Engineer: What is the starting design, and how does it sit on its target?

Analyst: It is a helical, 76-residue minibinder against an imelysin-like domain-containing protein from Candidatus Coatesbacteria. The structures and binding effects discussed here are all computed predictions, not measurements.

Engineer: Here is the target sequence: MLLLLVLLAAGCGEREFKLEEVKRYHEEMDGPDADVLLLTEQVRRWADDIAQLEPEIVGREAPGLLSQALIYQEKAYEFGEFFASARYETENIAEFLQFKIEVLASLQADLQSFMDDFLKVYRFSSEDEEALPGYHSEWIALACKNFTEAVEKVEGEFTRGRRVLLSEFILMGDR

And here is the starting binder: MSRSERVDRLEAALALLARLARSAPSDDEDAVREMYRIFGEDDADDALRRLAGLTRVEKFRYFRKRIRRYAALLND

A model of the two together, with the target as the first chain:
């Protein structure tokens, strides 16, 4: 009987620790998680806006568009580093943090690819009067469409991961 | 400097950033020197002194800020 009571007390202690980590996770991460989703929405909307611009306007606005892409990439990098600095012992929480780091690395790569594509299109528009595709709207629209779809995937993966973790919290905890 | 030359340098700088993001460079000092060479600047040693003691996060912030400065000159 005494050994059984000790074992039950140890089990209660581990459960209580995990529930405390779940509570701390919500307190620390709900804000940053919402900010990441806001970032993906802002990036997607920004790319949609570029896709609607006349090619002449895209050419004129190019310095600002590239600067904005770099600002978004810096934010994604810094969110990734914030999640990497977090310390949780509960395995499901730690795995979700690693997942978020990987999703943000993917967003950074997508921004990189977009900037590469954009510079290729911009070069033809600014330096080679003989180039047939110059500010070719089809090329810009395609780059924006491909980028927007990539960002939607990142947003979906992040949202799905949050839903999975919430389901695990329900299984671990009481109401 | 022509727009074509500015685009060439920005493409090289973005390629450098992509390499750094995918794998650790052999030395952050080499990355700073390469960035300065790409943009035709002389004061890499002064930059390295200012960056000494910064975290890798802070160094990447410096890289992106530097590239943004040159991107702002794209239409000048």
């Amino acid at each position: 009987m005494l050994l059984l009571l000790v074992l039950l007390a140890a089990g209660c202690g581990e459960r209580e620790f995990k529930l405390e980590e779940v509570k701390r996770y919500h307190e620390e991460m709900d804000g940053p998680d919402a900010d990441v989703l806001l970032l993906t929405e802002q990036v997607r909307r920004w790319a949609d806006d570029i896709a609607q611009l006349e090619p002449e306007i895209v050419g004129r606005e190019a310095p600002g568009l590239l600067s904005q892409a770099l600002i978004y990439q810096e934010k994604a990098y810094e969110f990734g580093e914030f999640f990497a600095s977090a310390r949780y012992e509960t395995e499901n929480i730690a795995e979700f943090l690693q997942f978020k780091i990987e999703v943000l690395a993917s967003l950074q790569a997508d921004l990189q690819s977009f900037m590469d594509d954009f510079l290729k299109v911009y070069r033809f528009s600014s330096e080679d009067e003989e180039a047939l595709p110059g500010y070719h709207s089809e090329w810009i629209a395609l780059a924006c469409k491909n980028f927007t779809e990539a960002v939607e995937k990142v947003e979906g993966e992040f949202t799905r991961g949050r839903r999975v973790l919430l389901s695990e919290f329900i299984l671990m905890g009481d109401r | 400097m022509s727009r074509s030359e500015r685009v060439d340098r920005l493409e090289a700088a973005l390629a450098l950033l992509a390499r750094l993001a995918r794998s650790a460079p052999s030395d952050d000092e080499d990355a700073v020197r390469e960035m300065y060479r790409i943009f035709g600047e002389d004061d890499a040693d002064d930059a390295l002194r200012r960056l000494a003691g910064l975290t890798r996060v802070e160094k990447f912030r410096y890289f992106r800020k530097r590239i943004r400065r040159y991107a702002a000159l794209l239409n000048d």

Which parts meet?

Analyst: Binder helices 1 and 4 lie against a mostly helical surface. On helix 1, Val7, Leu10 and Glu11 rest on target Leu119, Leu14 meets target Met115, and Asp8 and Glu11 form salt bridges with target Arg123. On helix 4, Phe60 lies against target Tyr77, Ile67 and Arg68 against target Leu70, and Arg61 pairs with target Glu74 and Glu78.

Engineer: What does Arg3→Lys do, near the start of binder helix 1?

Analyst: It is predicted to be helpful. Arginine only grazes target Tyr122 and Ser126, whereas lysine settles against Tyr122 and hydrogen-bonds to its backbone and to target Ser125. The charge is unchanged, so the slimmer tip may simply fit better. This variant becomes the working design.

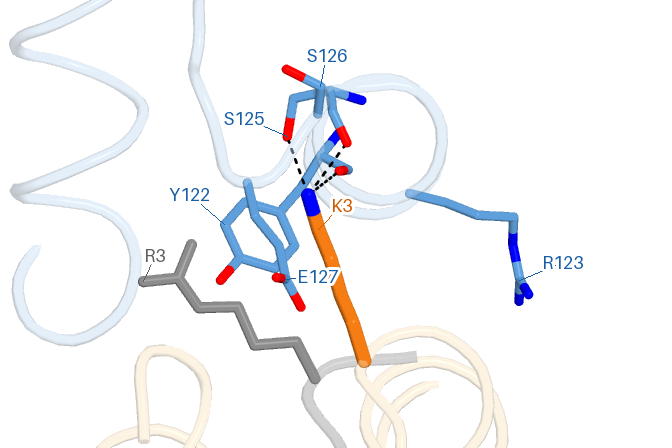
Arg3→Lys near target Tyr122, Ser125 and Ser126, with the old side chain gray, the new one orange and target residues blue. Throughout, dashed lines are the polar contacts of just the one model drawn; a bond that most other predictions lack is treated as absent in the text.

Engineer: And Phe60→His, on binder helix 4?

Analyst: No real change is predicted. Both rings lie against target Tyr77, so a smaller, more polar ring seems able to do the same job. The working design keeps phenylalanine.

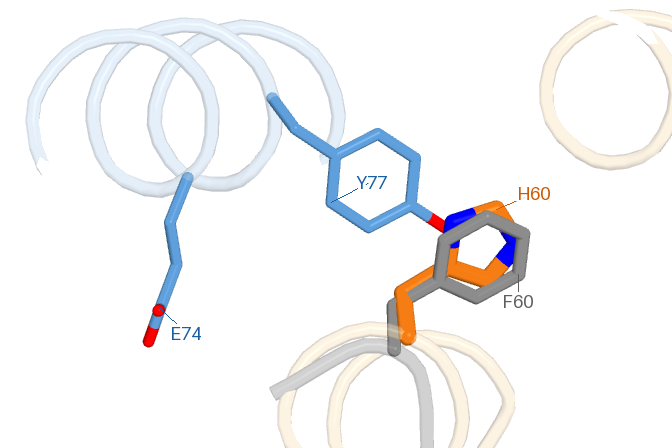
Phe60→His beside target Glu74 and Tyr77.

Engineer: What about Leu10→Phe + Leu14→Ala + Asp27→Glu?

Analyst: That is a large predicted loss, and it is dropped. In the working design, binder Leu10 covers target Leu119, while Leu14 touches target Met115 and makes a backbone hydrogen bond to target Gln112. Asp27, on helix 2, has no lasting contact. The variant cannot be placed reliably on the target. Crowding at position 10 or a hollow at 14 could be responsible, but neither is isolated.

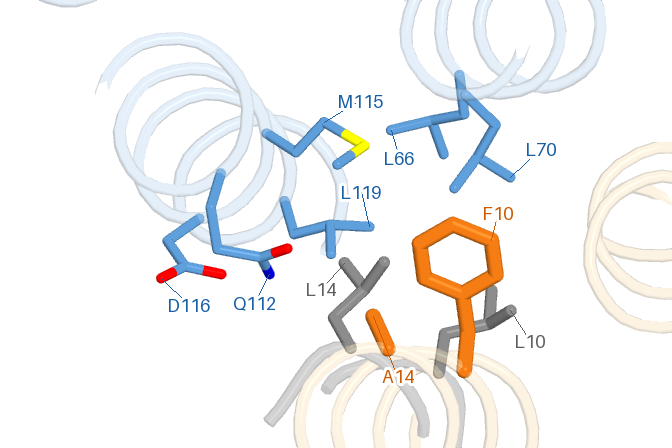
Leu10→Phe and Leu14→Ala near target Gln112, Met115 and Leu119.

Engineer: How does Phe60→Gln fare?

Analyst: It is predicted to be harmless, without a gain, so Phe60 stays. Glutamine also rests on target Tyr77, which suggests that this contact needs no aromatic ring from the binder.

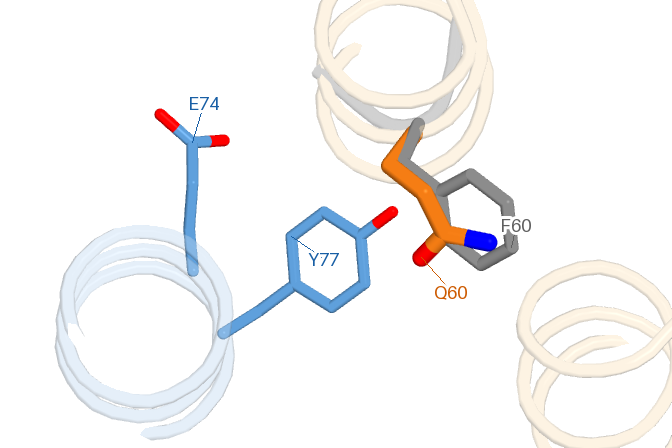
Phe60→Gln beside target Glu74 and Tyr77.

Engineer: What comes of Glu11→Gln + Leu20→Phe + Arg64→Ser?

Analyst: Together they give a predicted gain. On helix 1, Gln11 stays against target Leu119 and replaces the salt bridge to target Arg123 with a hydrogen bond. Phe20 just reaches target Tyr77, where leucine had no stable contact. On helix 4, Arg64 lay across target Leu70, Gln73 and Glu74, with a hydrogen bond to Gln73 and a salt bridge to Glu74. Serine only skims Leu70 and Glu74.

Engineer: How might giving up those contacts help?

Analyst: Removing a long side chain may let the helices settle differently. Binder Leu14 now reaches target Leu70, Ala21 meets target Tyr77, and Phe60 meets target Glu74, although binder Ala18 leaves target Gln112 and Arg68 loses a hydrogen bond to target Ser67. No single mutation can take the credit, and all three enter the working design.

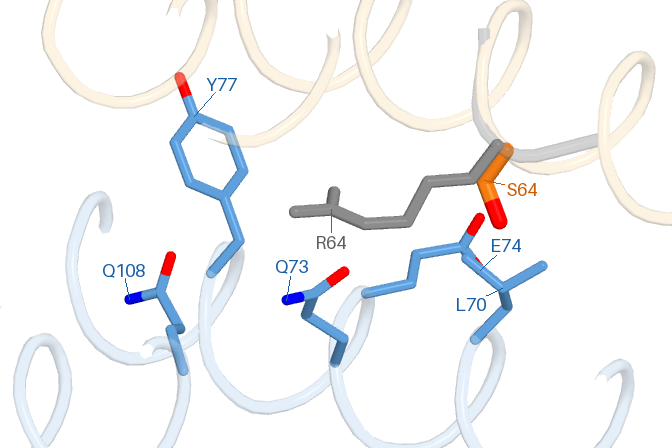
Arg64→Ser facing target Leu70, Gln73 and Glu74.

Engineer: What happens with Arg61→Tyr + Ser64→Tyr + Arg68→Trp, along binder helix 4?

Analyst: The set is predicted to be very harmful and is discarded. Binder Arg61 and Arg68 had formed salt bridges with target Glu78 and Glu74, respectively, with little Ser64 between them. With the aromatics, no dependable bound arrangement emerges. Losing positive charge opposite an acidic patch is a plausible cause, as is the added bulk.

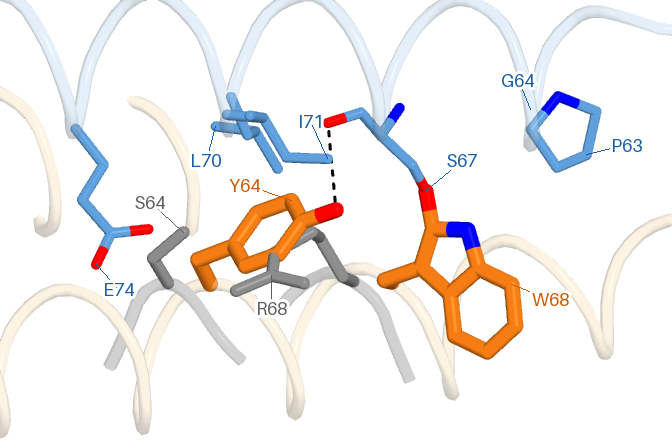
Ser64→Tyr and Arg68→Trp near target Ser67, Leu70, Ile71 and Glu74.

Engineer: And Ile38→Val + Leu51→Ile + Tyr70→Phe?

Analyst: These are predicted to be neutral and are not kept. The positions lie on binder helices 2, 3 and 4, and none holds a contact with the target before or after. Binder Ala71 slips off target Leu66, apparently at little cost.

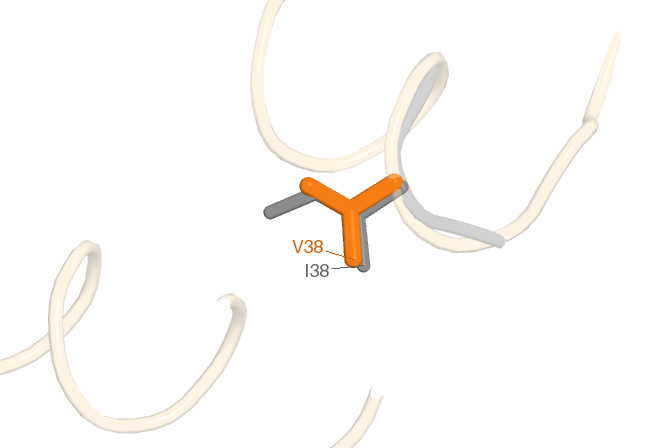
Ile38→Val, with no target residue near enough to draw.

Engineer: What does Lys3→Leu do?

Analyst: It brings neither a predicted gain nor a loss. In the working design, lysine lies against target Tyr122. Leucine keeps that contact and adds target Ser126 and Glu127, while binder Ser4 gains a backbone hydrogen bond to Glu127. The extra contacts with this polar loop bring no evident benefit, so Lys3 stays.

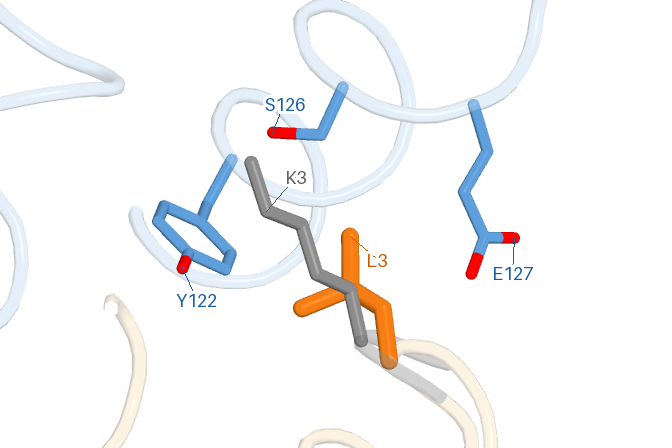
Lys3→Leu beside target Tyr122, Ser126 and Glu127.

Engineer: Suppose the mutations are Lys3→Leu + Phe60→Tyr + Ala71→Leu?

Analyst: The combination is predicted to be harmless, but no better, and is left aside. Leu3 touches target Tyr122 and Ser126, and binder Ser4 again bonds to target Glu127. Tyr60 turns a contact with target Gln73 into a hydrogen bond. Binder Leu71 spans target Pro63, Leu66 and Ser67, where alanine met only Leu66. However, binder Asn75 loses hydrogen bonds to target Tyr122 and the Arg60 backbone, so the changes may cancel.

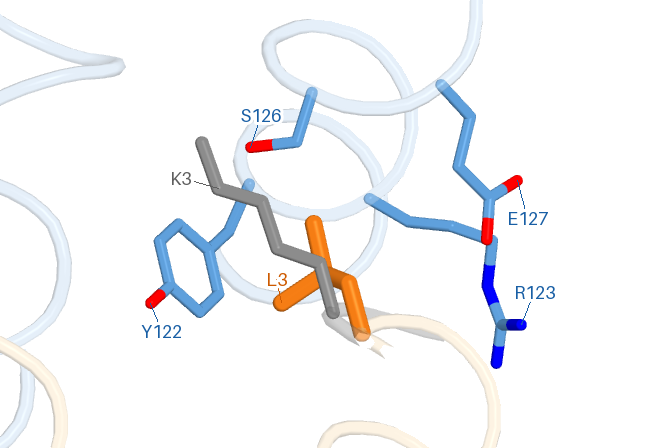
Lys3→Leu near target Tyr122, Arg123, Ser126 and Glu127.

Engineer: How about Arg56→Leu + Arg61→Glu + Ser64→Asp, on binder helix 4?

Analyst: A large loss is predicted, so none is adopted. Binder Arg56 had only brushed target Tyr77, but Arg61 had paired with target Glu78, and Ser64 sat near target Glu74. The variant finds no convincing position on the target. Repulsion is a likely reason, since it removes positive charges and introduces acids opposite the target's glutamates.

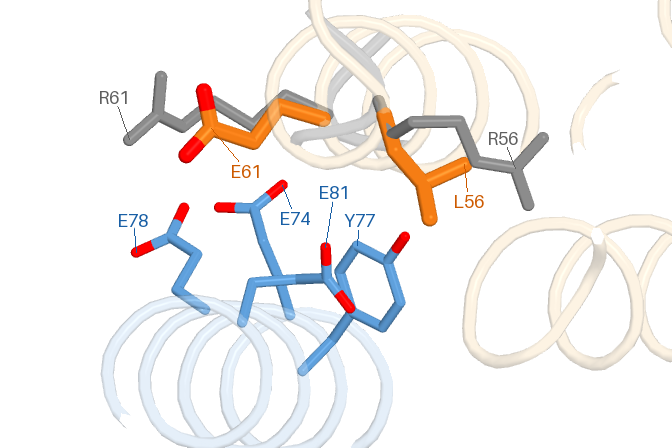
Arg56→Leu and Arg61→Glu near target Glu74, Tyr77, Glu78 and Glu81, with the variant laid onto the earlier design's pose.

Engineer: What about Asn75→Leu, in the binder's tail?

Analyst: Predicted binding is essentially unchanged. Asparagine touches target Pro63 and hydrogen-bonds to target Tyr122 and the backbone of Gly59 and Arg60. Leucine instead nestles among target Ala62, Pro63, Leu119 and Tyr122, with a backbone hydrogen bond to Tyr122. Binder Ala71 and Leu74 lose their packing on target Leu66 and Tyr122, respectively. It looks like an even trade of polar for nonpolar contact, and Asn75 remains.

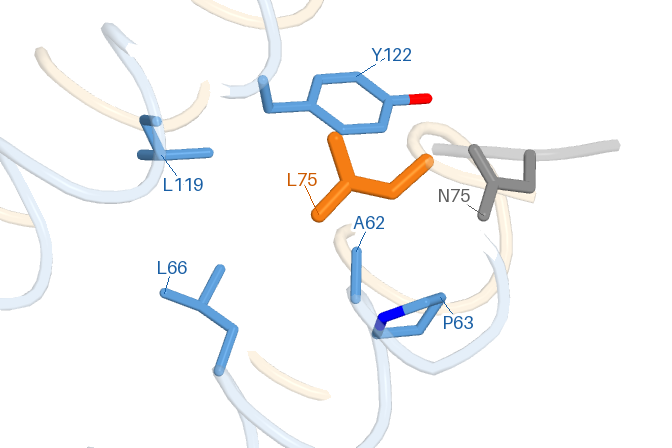
Asn75→Leu among target Ala62, Pro63, Leu119 and Tyr122, with the old binder laid onto the new pose.

Engineer: And Arg56→Gln?

Analyst: That is predicted to be harmless, though it is not carried forward. Either side chain makes only glancing contact with target Tyr77, so this binder charge appears dispensable.

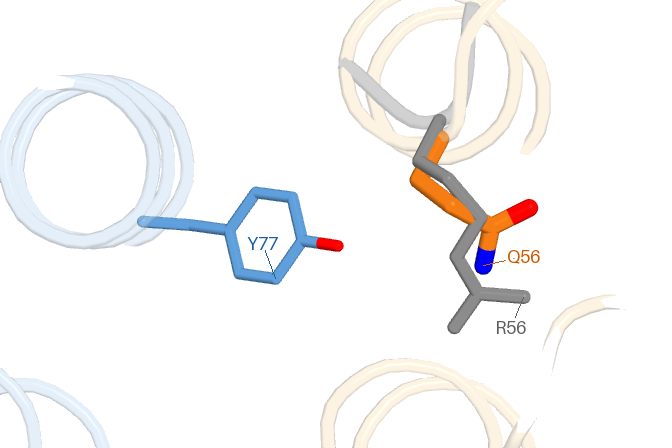
Arg56→Gln beside target Tyr77.

Engineer: How does Leu14→Phe + Leu17→Val + Asn75→Gln turn out?

Analyst: It is predicted to be harmful and is set aside. Binder Phe14 retains leucine's contacts and adds target Leu66 and Leu119. On the same helix, Val17 loses leucine's faint touch on target Leu70. Gln75 keeps target Pro63 but none of asparagine's hydrogen bonds, and binder Ala71 leaves target Leu66. Unlike leucine at 75, glutamine gains no new packing in exchange, which may contribute.

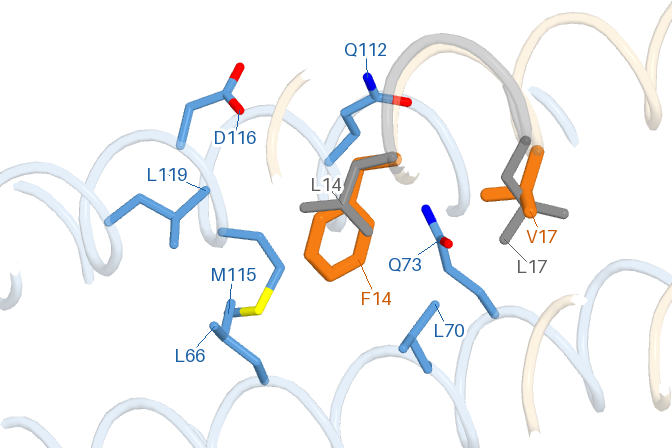
Leu14→Phe and Leu17→Val near target Leu66, Leu70, Gln73, Met115 and Leu119.

Engineer: What about Leu14→Phe + Arg56→Ala + Phe60→Tyr?

Analyst: This comes out level in the predictions, so the working design stands. Phe14 again extends to target Leu66 and Leu119, while binder Ala71 loses Leu66. Ala56 is only marginally in contact with target Tyr77 and Glu81, and Tyr60 hydrogen-bonds to target Gln73. Phe14 can evidently be accommodated, which hints that the preceding loss involved position 17 or 75.

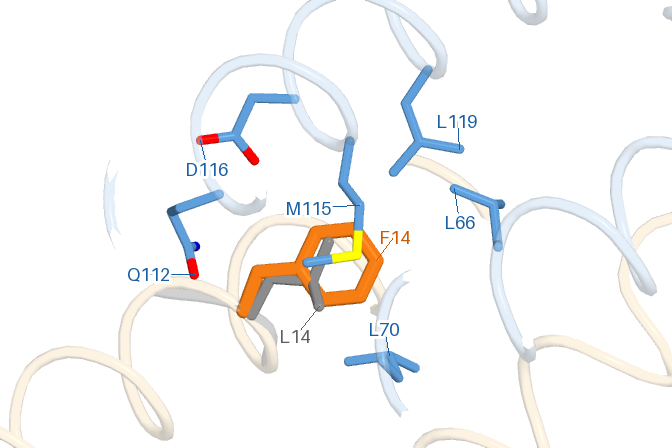
Leu14→Phe among target Leu66, Leu70, Met115 and Leu119.

Engineer: And Arg61→Asn + Ala71→Phe + Leu74→Phe, on binder helix 4?

Analyst: That is a predicted loss, and it is not kept. Asn61 still touches target Glu74 but lacks the salt bridge to target Glu78. Binder Phe71 spreads from target Leu66 to Ser67 and Leu70. Binder Phe74 adds target Pro63 and Leu119 but loses the backbone hydrogen bond to target Tyr122. Binder Asn75 also parts from target Arg60, Pro63 and Tyr122. The added packing seems not to repay the lost polar contacts, though the mutations cannot be separated.

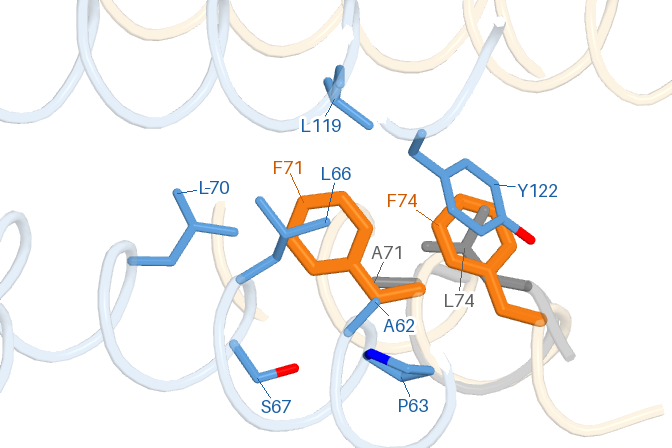
Ala71→Phe and Leu74→Phe near target Pro63, Leu66, Leu70, Leu119 and Tyr122.

Engineer: Which design is best overall?

Analyst: The one carrying Arg3→Lys + Glu11→Gln + Leu20→Phe + Arg64→Ser. It shows a large predicted gain over the start, and its interface is modelled with confidence.

Its sequence is: MSKSERVDRLQAALALLARFARSAPSDDEDAVREMYRIFGEDDADDALRRLAGLTRVEKFRYFSKRIRRYAALLND

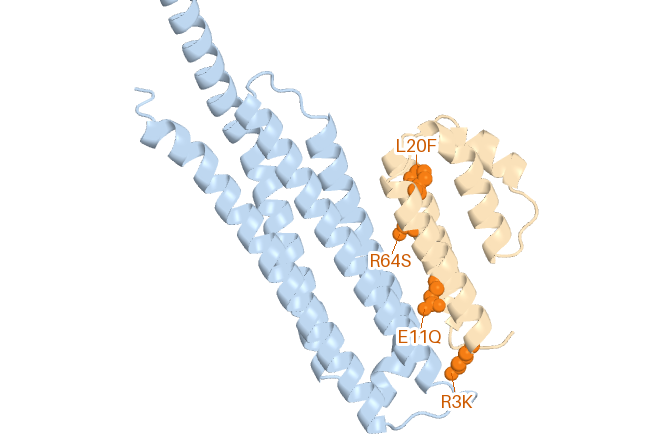
The whole final complex, with the target pale blue, the binder pale orange and side chains that differ from the start as orange spheres.

Engineer: So what does this target want from a binder?

Analyst: The predictions favor nonpolar side chains at binder positions 7, 10, 14 and 67, covering target Leu119, Met115 and Leu70. They favor Asp8 and Gln11 toward target Arg123, and lysine or leucine at binder position 3 against target Tyr122. Opposite target Glu74 and Glu78, they favor binder Arg61 and Arg68, with a small serine at 64, although that evidence comes from combined mutations. Binder positions 56 and 60 are permissive, and 75 accepts asparagine's hydrogen bonds or leucine's packing.

The predictions argue against acids or a row of aromatics facing the target's glutamates, and against enlarging binder position 10 while shrinking 14. Every variant that replaces Arg61 is a predicted loss, though it is never changed alone. Extra contacts offer no assurance of a predicted gain, especially when existing salt bridges and hydrogen bonds are given up for them.